Scientist: This site mixes oily side chains with charged ones, so a binder has to cover the former without cutting the latter off from water or a partner. The target is a surface-adhesin E family protein from Pseudoduganella, possibly just one domain of it.

Its sequence is: MRALSSALLLAVSATALPAAHAAEWTRVGRGANPEVYVDLASIKEENNGRSAWVMRNFRKEQTAPDGKPYRSMRVQHLYACQDHTATLQAQAFYPDAMGKGEAIGNFKYEQYDAEKIAAGSAMDSVSRRVCRKKLRKVRR

The starting nanobody is: QVQLQESGGGLVQAGGSLRLSCAASGSISTGYIMTWYRQAPGKQREWVATMIPGGGKFYASSVEGRFTLSRDNAKNTVYLQMNSLKPEDTAVYYCNLQRFEREYWGQGTQVTVSS

The two are predicted to dock like this:
């Protein structure tokens, strides 16, 4: 149990996140509540997989972990492409659709267990898109 | 697939205490957001308390200081300790688990606080 890490970093204030000016939101899966989008520009190679931001866009008002209402959420996972698992890294909750408005809550997560991605799920569609994206090599 | 079972509700006099349990079956991880809601007759469902991954805890202002969340990882169970109960705490209490856009609800447990 990592109570220390959760309590230590406290959700950093409700200040607005910097706008993701180069976001490439691409819809994945067929769900409508929520609609799920992957930010293709956010995909980065990591030591043990790839990280990416996903937008969850709800038609119905949702309740954030601190009880505040929200309509959309950006969530970051680390996708272990070889193991077909995902690890939650961060969430940001927004009062309006598609990440509009000032974020009403931001949470970062450290040292959470990876979970297997269920076949046919929206996360499965996301992971396939993230893991097959060609990334530019950095010149050596 | 996750199944949830709430227990621990009952009839109690104002000022009393109850401990609710939400036991999960099947394979779950510590990555679930665990939320208690309550619903009194004729009212909308109300958020009560949330435990996020990593153990962070949040409470509605109406219950803060009186209700306490805890977890027993070995038993795959989350608890809601309810102290200093008031008649306005009377409701059916529901536990909710959420992860990967999946959401699971228990059937609820009745809490009745008499004056």
């Amino acid at each position: 149990m990592r109570a220390l890490s959760s309590a230590l970093l406290l959700a950093v204030s409700a200040t607005a996140l910097p706008a993701a000016h180069a976001a490439e939101w691409t819809r994945v899966g067929r769900g409508a509540n929520p609609e799920v989008y992957v930010d293709l520009a956010s995909i980065k190679e990591e030591n043990n997989g790839r990280s990416a931001w996903v937008m969850r866009n709800f038609r119905k008002e949702q309740t954030a972990p601190d009880g505040k209402p929200y309509r959309s959420m950006r969530v970051q996972h680390l996708y272990a492409c070889q193991d077909h698992t995902a690890t939650l890294q961060a969430q940001a909750f927004y009062p309006d659709a598609m990440g509009k408005g000032e974020a009403i809550g931001n949470f970062k997560y450290e040292q959470y267990d990876a979970e297997k991605i269920a076949a046919g799920s929206a996360m499965d569609s996301v992971s396939r898109r993230v893991c097959r994206k060609k990334l530019r090599k950095v010149r050596r | 697939q996750v199944q949830l079972q709430e227990s621990g509700g009952g009839l109690v006099q104002a000022g009393g205490s109850l401990r609710l349990s939400c036991a999960a079956s099947g394979s779950i991880s510590t990555g679930y957001i665990m939320t208690w809601y309550r619903q009194a007759p004729g009212k909308q469902r109300e958020w009560v308390a949330t435990m996020i991954p990593g153990g962070g805890k949040f409470y509605a202002s109406s219950v803060e200081g009186r209700f306490t969340l805890s977890r027993d990882n070995a038993k795959n169970t989350v608890y809601l300790q309810m102290n200093s109960l008031k008649p306005e705490d009377t409701a059916v209490y529901y536990c909710n688990l959420q992860r990967f856009e999946r959401e699971y609800w228990g059937q609820g447990t009745q809490v009745t606080v008499s004056s």

Colleague: The structures are predicted, and every verdict on binding is computed from them, not measured. Numbering runs sequentially along each chain, with no antibody scheme. Every change is in the binder, and the contacts named are target residues. The start is our working design, and it has no reliable pose.

Scientist: Take serine 29 to glutamate in CDR1, with threonine 50 to valine in CDR2. Neither has a known contact. Does predicted affinity go up or down?

Colleague: Down. The mutant also fails to settle on the target, so no contacts explain the drop.

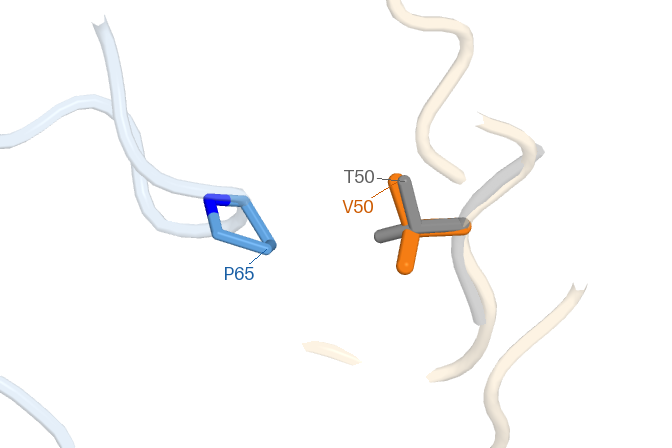
Threonine 50 to valine near target Pro65, with the old binder laid onto the new pose; close-ups show old side chains gray, new ones orange and target residues blue. In every panel, a dashed line is a polar contact in that particular model; the text goes by what most predictions agree on, which may be fewer bonds.

Scientist: Where does glutamate 101 to tryptophan, at an equally unplaced CDR3 position, stand against the working design?

Colleague: Level, by prediction. The indole lies against the target's Pro34, Val36, Arg56, Ala122 and Met123. A large ring can cover such mostly nonpolar surface, but that brings no clear gain, and we keep the start.

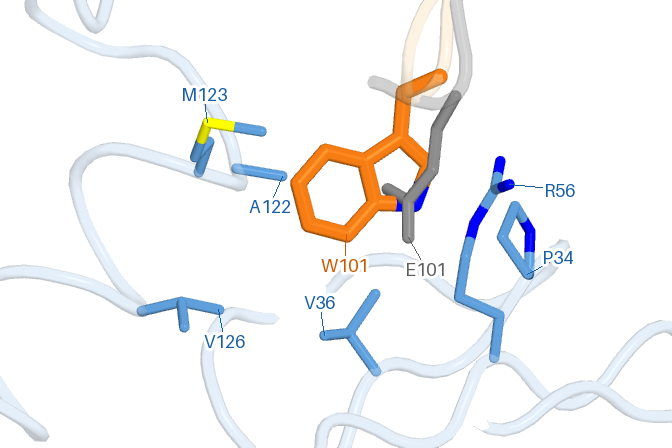
Glutamate 101 to tryptophan, with target Pro34, Val36, Arg56 and Met123.

Scientist: What about isoleucine 33 to histidine in CDR1, plus glutamate 101 to glutamine, again with no known contacts? Is modelled binding preserved, improved or reduced?

Colleague: Preserved. His33 rests on the target's Pro65 and hydrogen-bonds to Tyr109, while Gln101 only grazes Val36, Arg56 and Ala122. These contacts apparently add too little, so neither change stays.

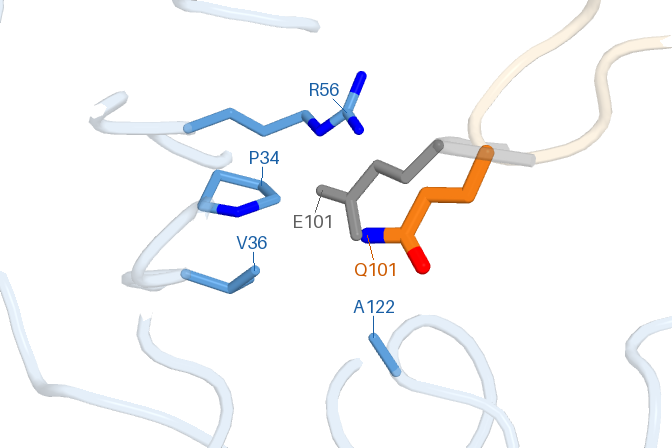
Glutamate 101 to glutamine, with target Val36, Arg56 and Ala122.

Scientist: Which way do glycine 55 to lysine in CDR2 and phenylalanine 100 to tyrosine in CDR3 push affinity? Neither old residue has an established partner.

Colleague: Down, the prediction says. No dependable pose emerges, so I can't tell whether the added charge or the added hydroxyl is responsible.

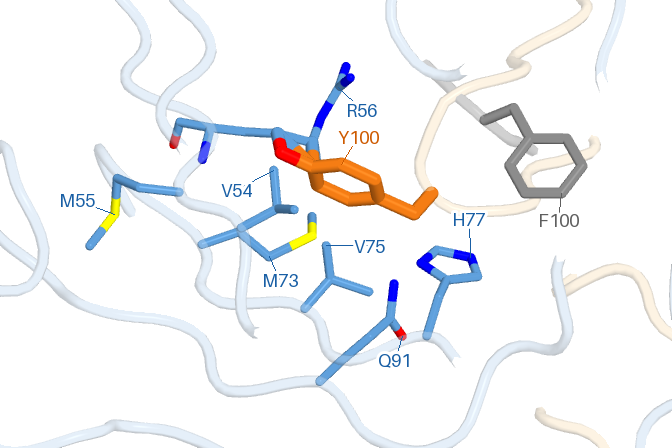
Phenylalanine 100 to tyrosine, with target Val54, Arg56, Val75 and His77.

Scientist: Consider threonine 50 to serine with glutamine 98 to glutamate in CDR3, both also unplaced. Where does that mutant stand?

Colleague: Ahead in predicted binding, and it becomes the working design. Ser50 sits against the target's Pro65 and hydrogen-bonds to its backbone, while Glu98 forms a salt bridge with Arg56 on a target strand. Two polar anchors could help fix the orientation, though their contributions can't be separated.

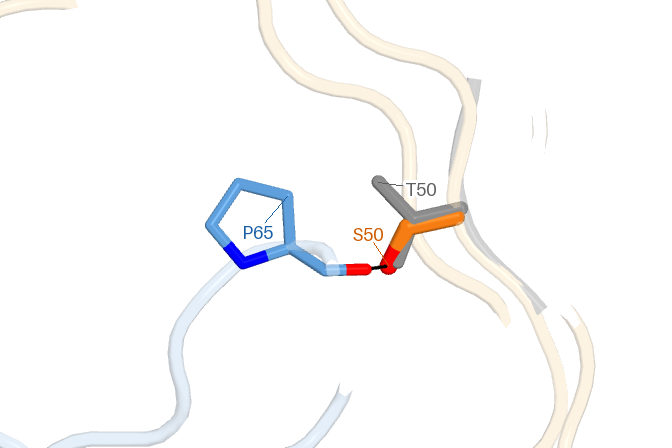
Threonine 50 to serine, with target Pro65.

Scientist: Try serine 29 to glutamate with isoleucine 52 to tyrosine in CDR2. Ser29 has no lasting contact, and Ile52 nestles against the target's Pro65 and Phe107. Is binding preserved?

Colleague: It's predicted to be greatly reduced, and the pose becomes unreliable. Tyrosine may be too bulky for that space, but Glu29 has now appeared in two weaker mutants and could contribute.

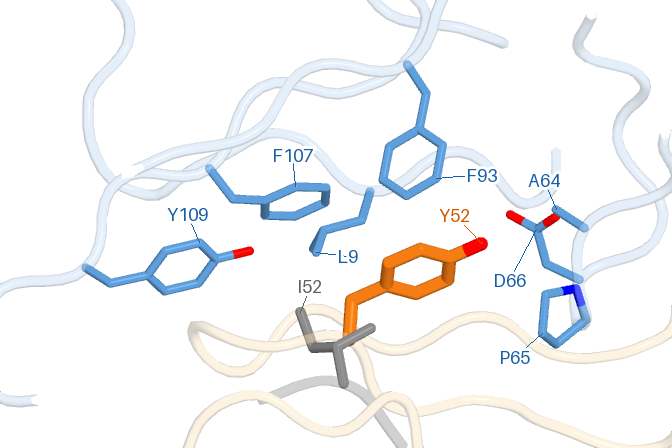
Isoleucine 52 to tyrosine, with target Pro65, Phe107 and Tyr109.

Scientist: In CDR2, Pro53 touches the target's Leu88, Tyr109 and Tyr112, and the Gly54 backbone hydrogen-bonds to Tyr112. Do proline 53 to asparagine and glycine 54 to aspartate raise or lower affinity?

Colleague: They lower it in the model, and the pose shifts. Asn53 touches and hydrogen-bonds to Tyr112 alone, and Asp54 has no steady partner. The binder's Phe100 gains Glu115 but loses Val54 and its backbone bond to Arg56, while its Arg99 loses a bond to the Ala86 backbone. Proline and glycine probably shape a turn that these replacements disturb.

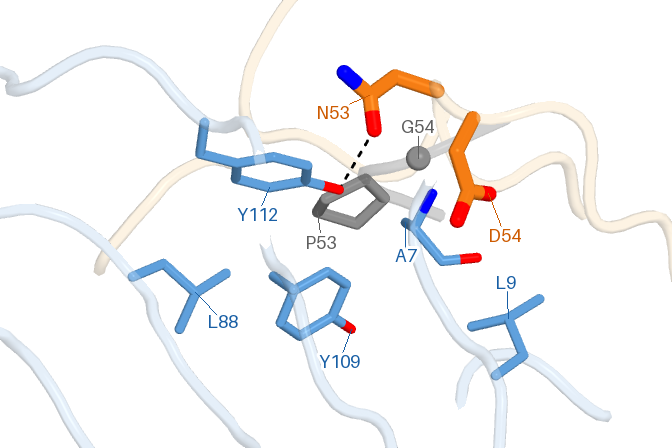
Proline 53 to asparagine and glycine 54 to aspartate, with target Leu88, Tyr109 and Tyr112.

Scientist: In CDR3, Arg99 makes that Ala86 bond and a salt bridge with the target's Glu115. Phe100 contacts Val54, Arg56, Val75, His77 and Met123, besides its backbone bond. Where do arginine 99 to leucine and phenylalanine 100 to threonine leave us?

Colleague: About level in predicted binding, so the working design stays. Leu99 merely brushes Glu115. Thr100 keeps the backbone bond, touches Met123 and hydrogen-bonds to His77, and the binder's Glu101 gains Met123. Gains may offset losses, but neither the salt bridge nor the ring looks indispensable.

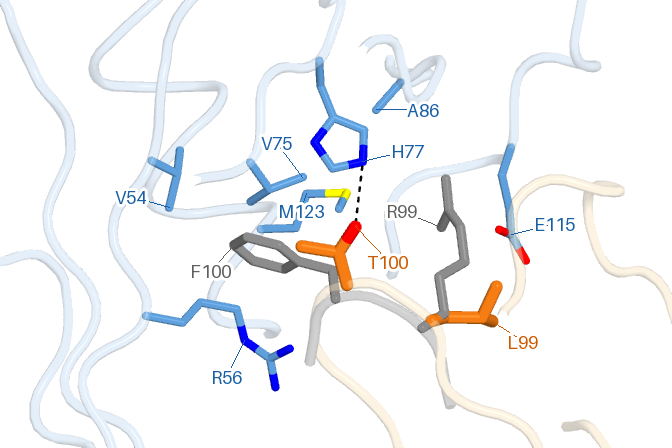
Arginine 99 to leucine and phenylalanine 100 to threonine, with target Arg56, His77, Glu115 and Met123.

Scientist: Does isoleucine 52 to serine, at that contact with the target's Pro65 and Phe107, preserve, improve or reduce binding?

Colleague: It reduces predicted binding and leaves no trustworthy pose. This change comes alone, so position 52 matters. Serine probably offers too little hydrocarbon to those two rings. Taken with the tyrosine mutant, that suggests a medium-sized nonpolar residue fits best.

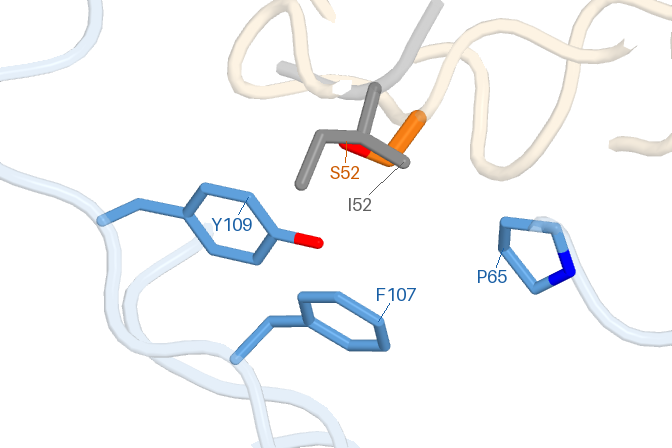
Isoleucine 52 to serine, with target Pro65, Phe107 and Tyr109.

Scientist: Take serine 29 to arginine with phenylalanine 58 to isoleucine in CDR2. Ser29 is unengaged, and Phe58 lies against the target's Pro65 and Asp66. Up or down?

Colleague: Sharply down, as computed, with no settled pose. A flat aromatic face often suits proline, and a branched side chain may not replace it. Arg29 could also be involved.

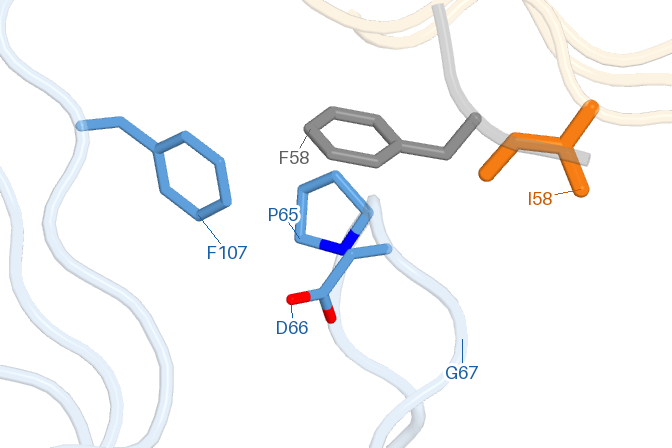
Phenylalanine 58 to isoleucine, with target Pro65, Asp66 and Phe107.

Scientist: How does serine 29 to alanine with glycine 54 to aspartate compare? Of the old residues, only Gly54 has a steady contact, its backbone bond to the target's Tyr112.

Colleague: It's predicted to fall behind. Ala29 is unengaged and Asp54 keeps the bond, but the binder's Arg99 loses its link to the Ala86 backbone. The contacts explain little. Both mutants carrying Asp54 do worse, which hints at a preference for glycine without isolating it.

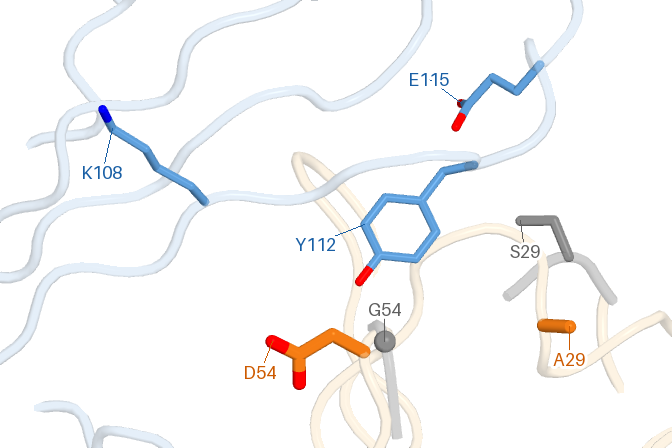
Glycine 54 to aspartate and serine 29 to alanine, with target Lys108, Tyr112 and Glu115.

Scientist: Now phenylalanine 58 to aspartate with phenylalanine 100 to leucine. The first ring covers the target's Pro65 and Asp66, the second the patch around Val75, His77 and Met123. Is binding preserved, improved or reduced?

Colleague: Heavily reduced in the prediction, and the pose is lost. Asp58 would put a negative charge beside the target's Asp66 while uncovering Pro65, but this pair alone can't tell us which change costs more.

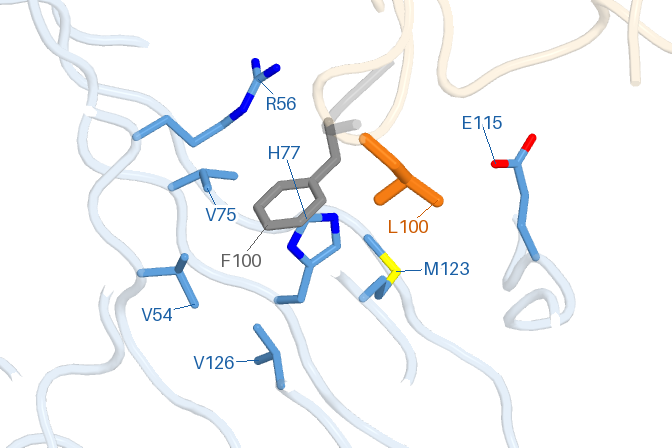
Phenylalanine 100 to leucine, with the mutant laid onto the earlier design's pose, near target Val54, Arg56, His77 and Met123.

Scientist: Then which way does phenylalanine 100 to leucine go by itself, replacing the ring on that same patch?

Colleague: Up in predicted affinity, and this becomes the working design. Leu100 lies against the target's Ala86, Glu115 and Met123. The binder's Glu101 gains contact with Met123 and a salt bridge to Arg56, though its Arg99 loses the Ala86 bond. The smaller nonpolar side chain seems to let CDR3 reseat. That also points to Asp58 as the trouble in the previous mutant.

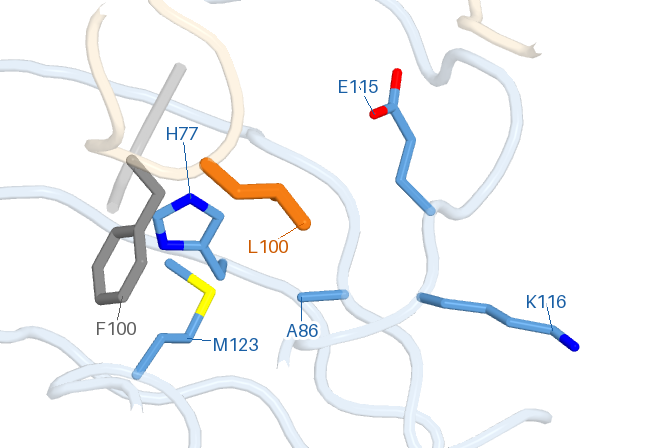
Phenylalanine 100 to leucine, with the old binder laid onto the new pose, near target Ala86, Glu115 and Met123.

Scientist: Pro53 now touches the target's Tyr109 and Tyr112, and Leu100 has those three contacts. Where does a mutant with proline 53 to methionine and leucine 100 to asparagine stand?

Colleague: Far behind, by prediction, without a reliable pose. Methionine may loosen the turn, and asparagine's amide may suit Ala86 and Met123 poorly. Polarity alone is no sure explanation, since threonine was tolerated at 100 in an earlier pair.

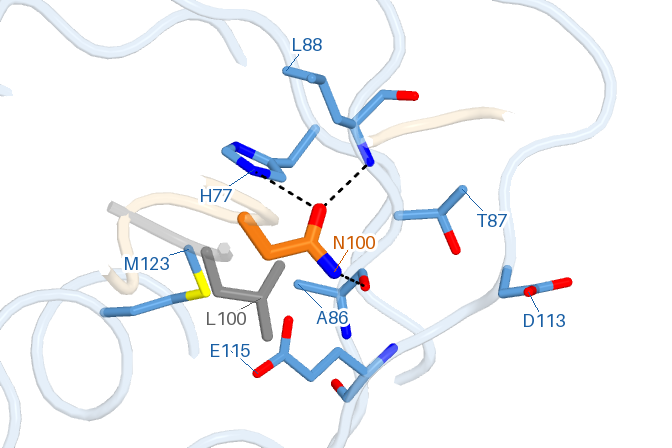
Leucine 100 to asparagine, with target His77, Ala86, Glu115 and Met123.

Scientist: Ile33 and Ser50 both touch the target's Pro65, and Ser50 bonds to its backbone. What happens to binding after isoleucine 33 to valine and serine 50 to isoleucine?

Colleague: It's predicted to be much reduced, and the placement becomes uncertain. Ile50 has no hydroxyl for the hydrogen bond, and Val33 has a shorter reach. Either could loosen the hold on that target loop.

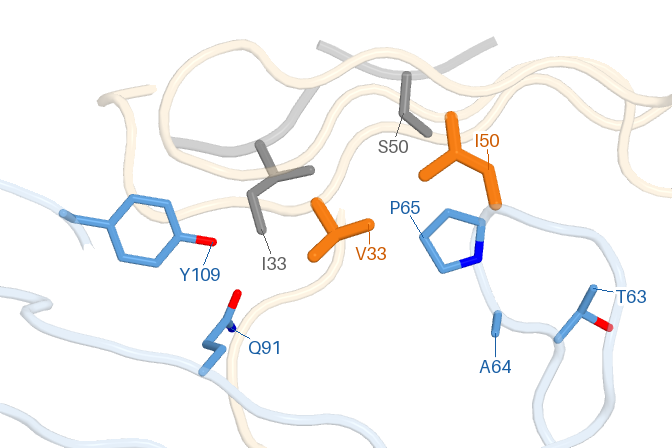
Serine 50 to isoleucine and isoleucine 33 to valine, with target Thr63, Pro65 and Tyr109.

Scientist: Arg102 in CDR3 rests on the target's Ala118. Does arginine 102 to aspartate push affinity up or down?

Colleague: Down, in the model. Asp102 only skims the target's Ser121 and Ala122. The binder's Tyr32 gains packing against Glu115 while its Arg99 loses it. Aspartate probably lacks the reach for Ala118, and its charge may be unwelcome near a loop carrying Glu115.

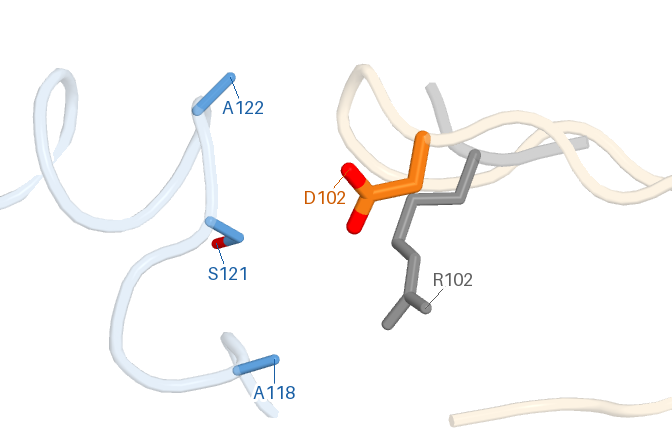
Arginine 102 to aspartate, with target Ala118, Ser121 and Ala122.

Scientist: Consider isoleucine 33 to phenylalanine with serine 50 to threonine, the two residues touching the target's Pro65, with Ser50 bonded to its backbone. Where does this mutant stand?

Colleague: Far ahead in predicted binding, and both changes stay. Phe33 spans the target's Pro65, Leu88 and Tyr109, and Thr50 keeps serine's contacts, though the binder's Ile52 loses Phe107. The wider nonpolar coverage is a plausible reason, but neither change is isolated.

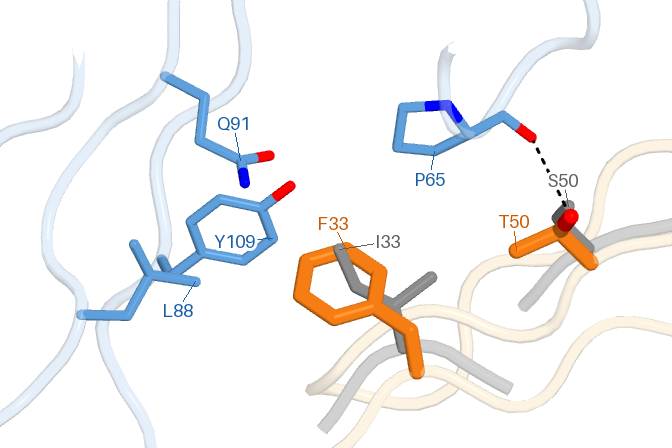
Isoleucine 33 to phenylalanine and serine 50 to threonine, with target Pro65, Leu88 and Tyr109.

Scientist: Which design is best overall?

Colleague: That one, with a confidently modelled interface and far better predicted binding than the start. It carries Phe33, Glu98 and Leu100, with position 50 back at threonine.

Its sequence is: QVQLQESGGGLVQAGGSLRLSCAASGSISTGYFMTWYRQAPGKQREWVATMIPGGGKFYASSVEGRFTLSRDNAKNTVYLQMNSLKPEDTAVYYCNLERLEREYWGQGTQVTVSS

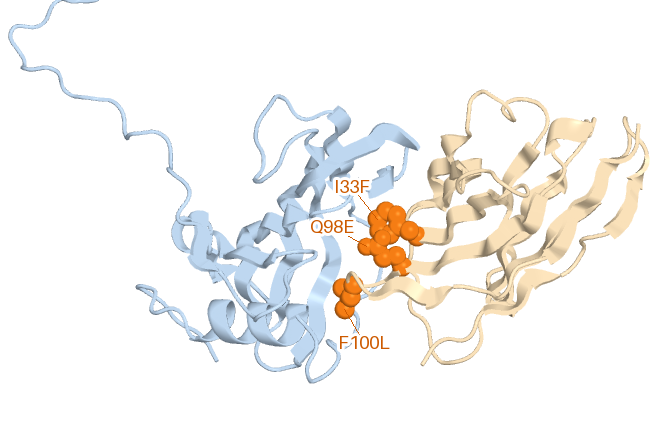
The final complex, target pale blue and binder pale orange, with side chains that differ from the start as orange spheres.

Scientist: So what does this target want from a binder?

Colleague: The predictions favor surrounding its Pro65 loop with nonpolar side chains: aromatic rings at binder positions 33 and 58, isoleucine at 52, and the framework's Trp47 alongside. A small hydroxyl residue at 50 bonds to that loop's backbone. The binder's Pro53 covers the target's Tyr109 and Tyr112, with glycine apparently preferred at 54.

In CDR3, they favor leucine at 100 against the target's Ala86, Ile117 and Met123, flanked by Arg99 pairing with Glu115 and Glu101 with Arg56, while Arg102 reaches Ala118. Those salt bridges look helpful but not essential, and Glu98 has no contact in the final model. At the edge, the binder's Ser29 and Thr30 hydrogen-bond to the target's Glu115 and Asp113 backbone.

They argue against serine at 52 and aspartate at 58 or 102. Less certainly, since the changes came in pairs, avoid bulk at 52, losing the ring at 58 or the hydroxyl at 50, and remodelling the turn at 53 and 54.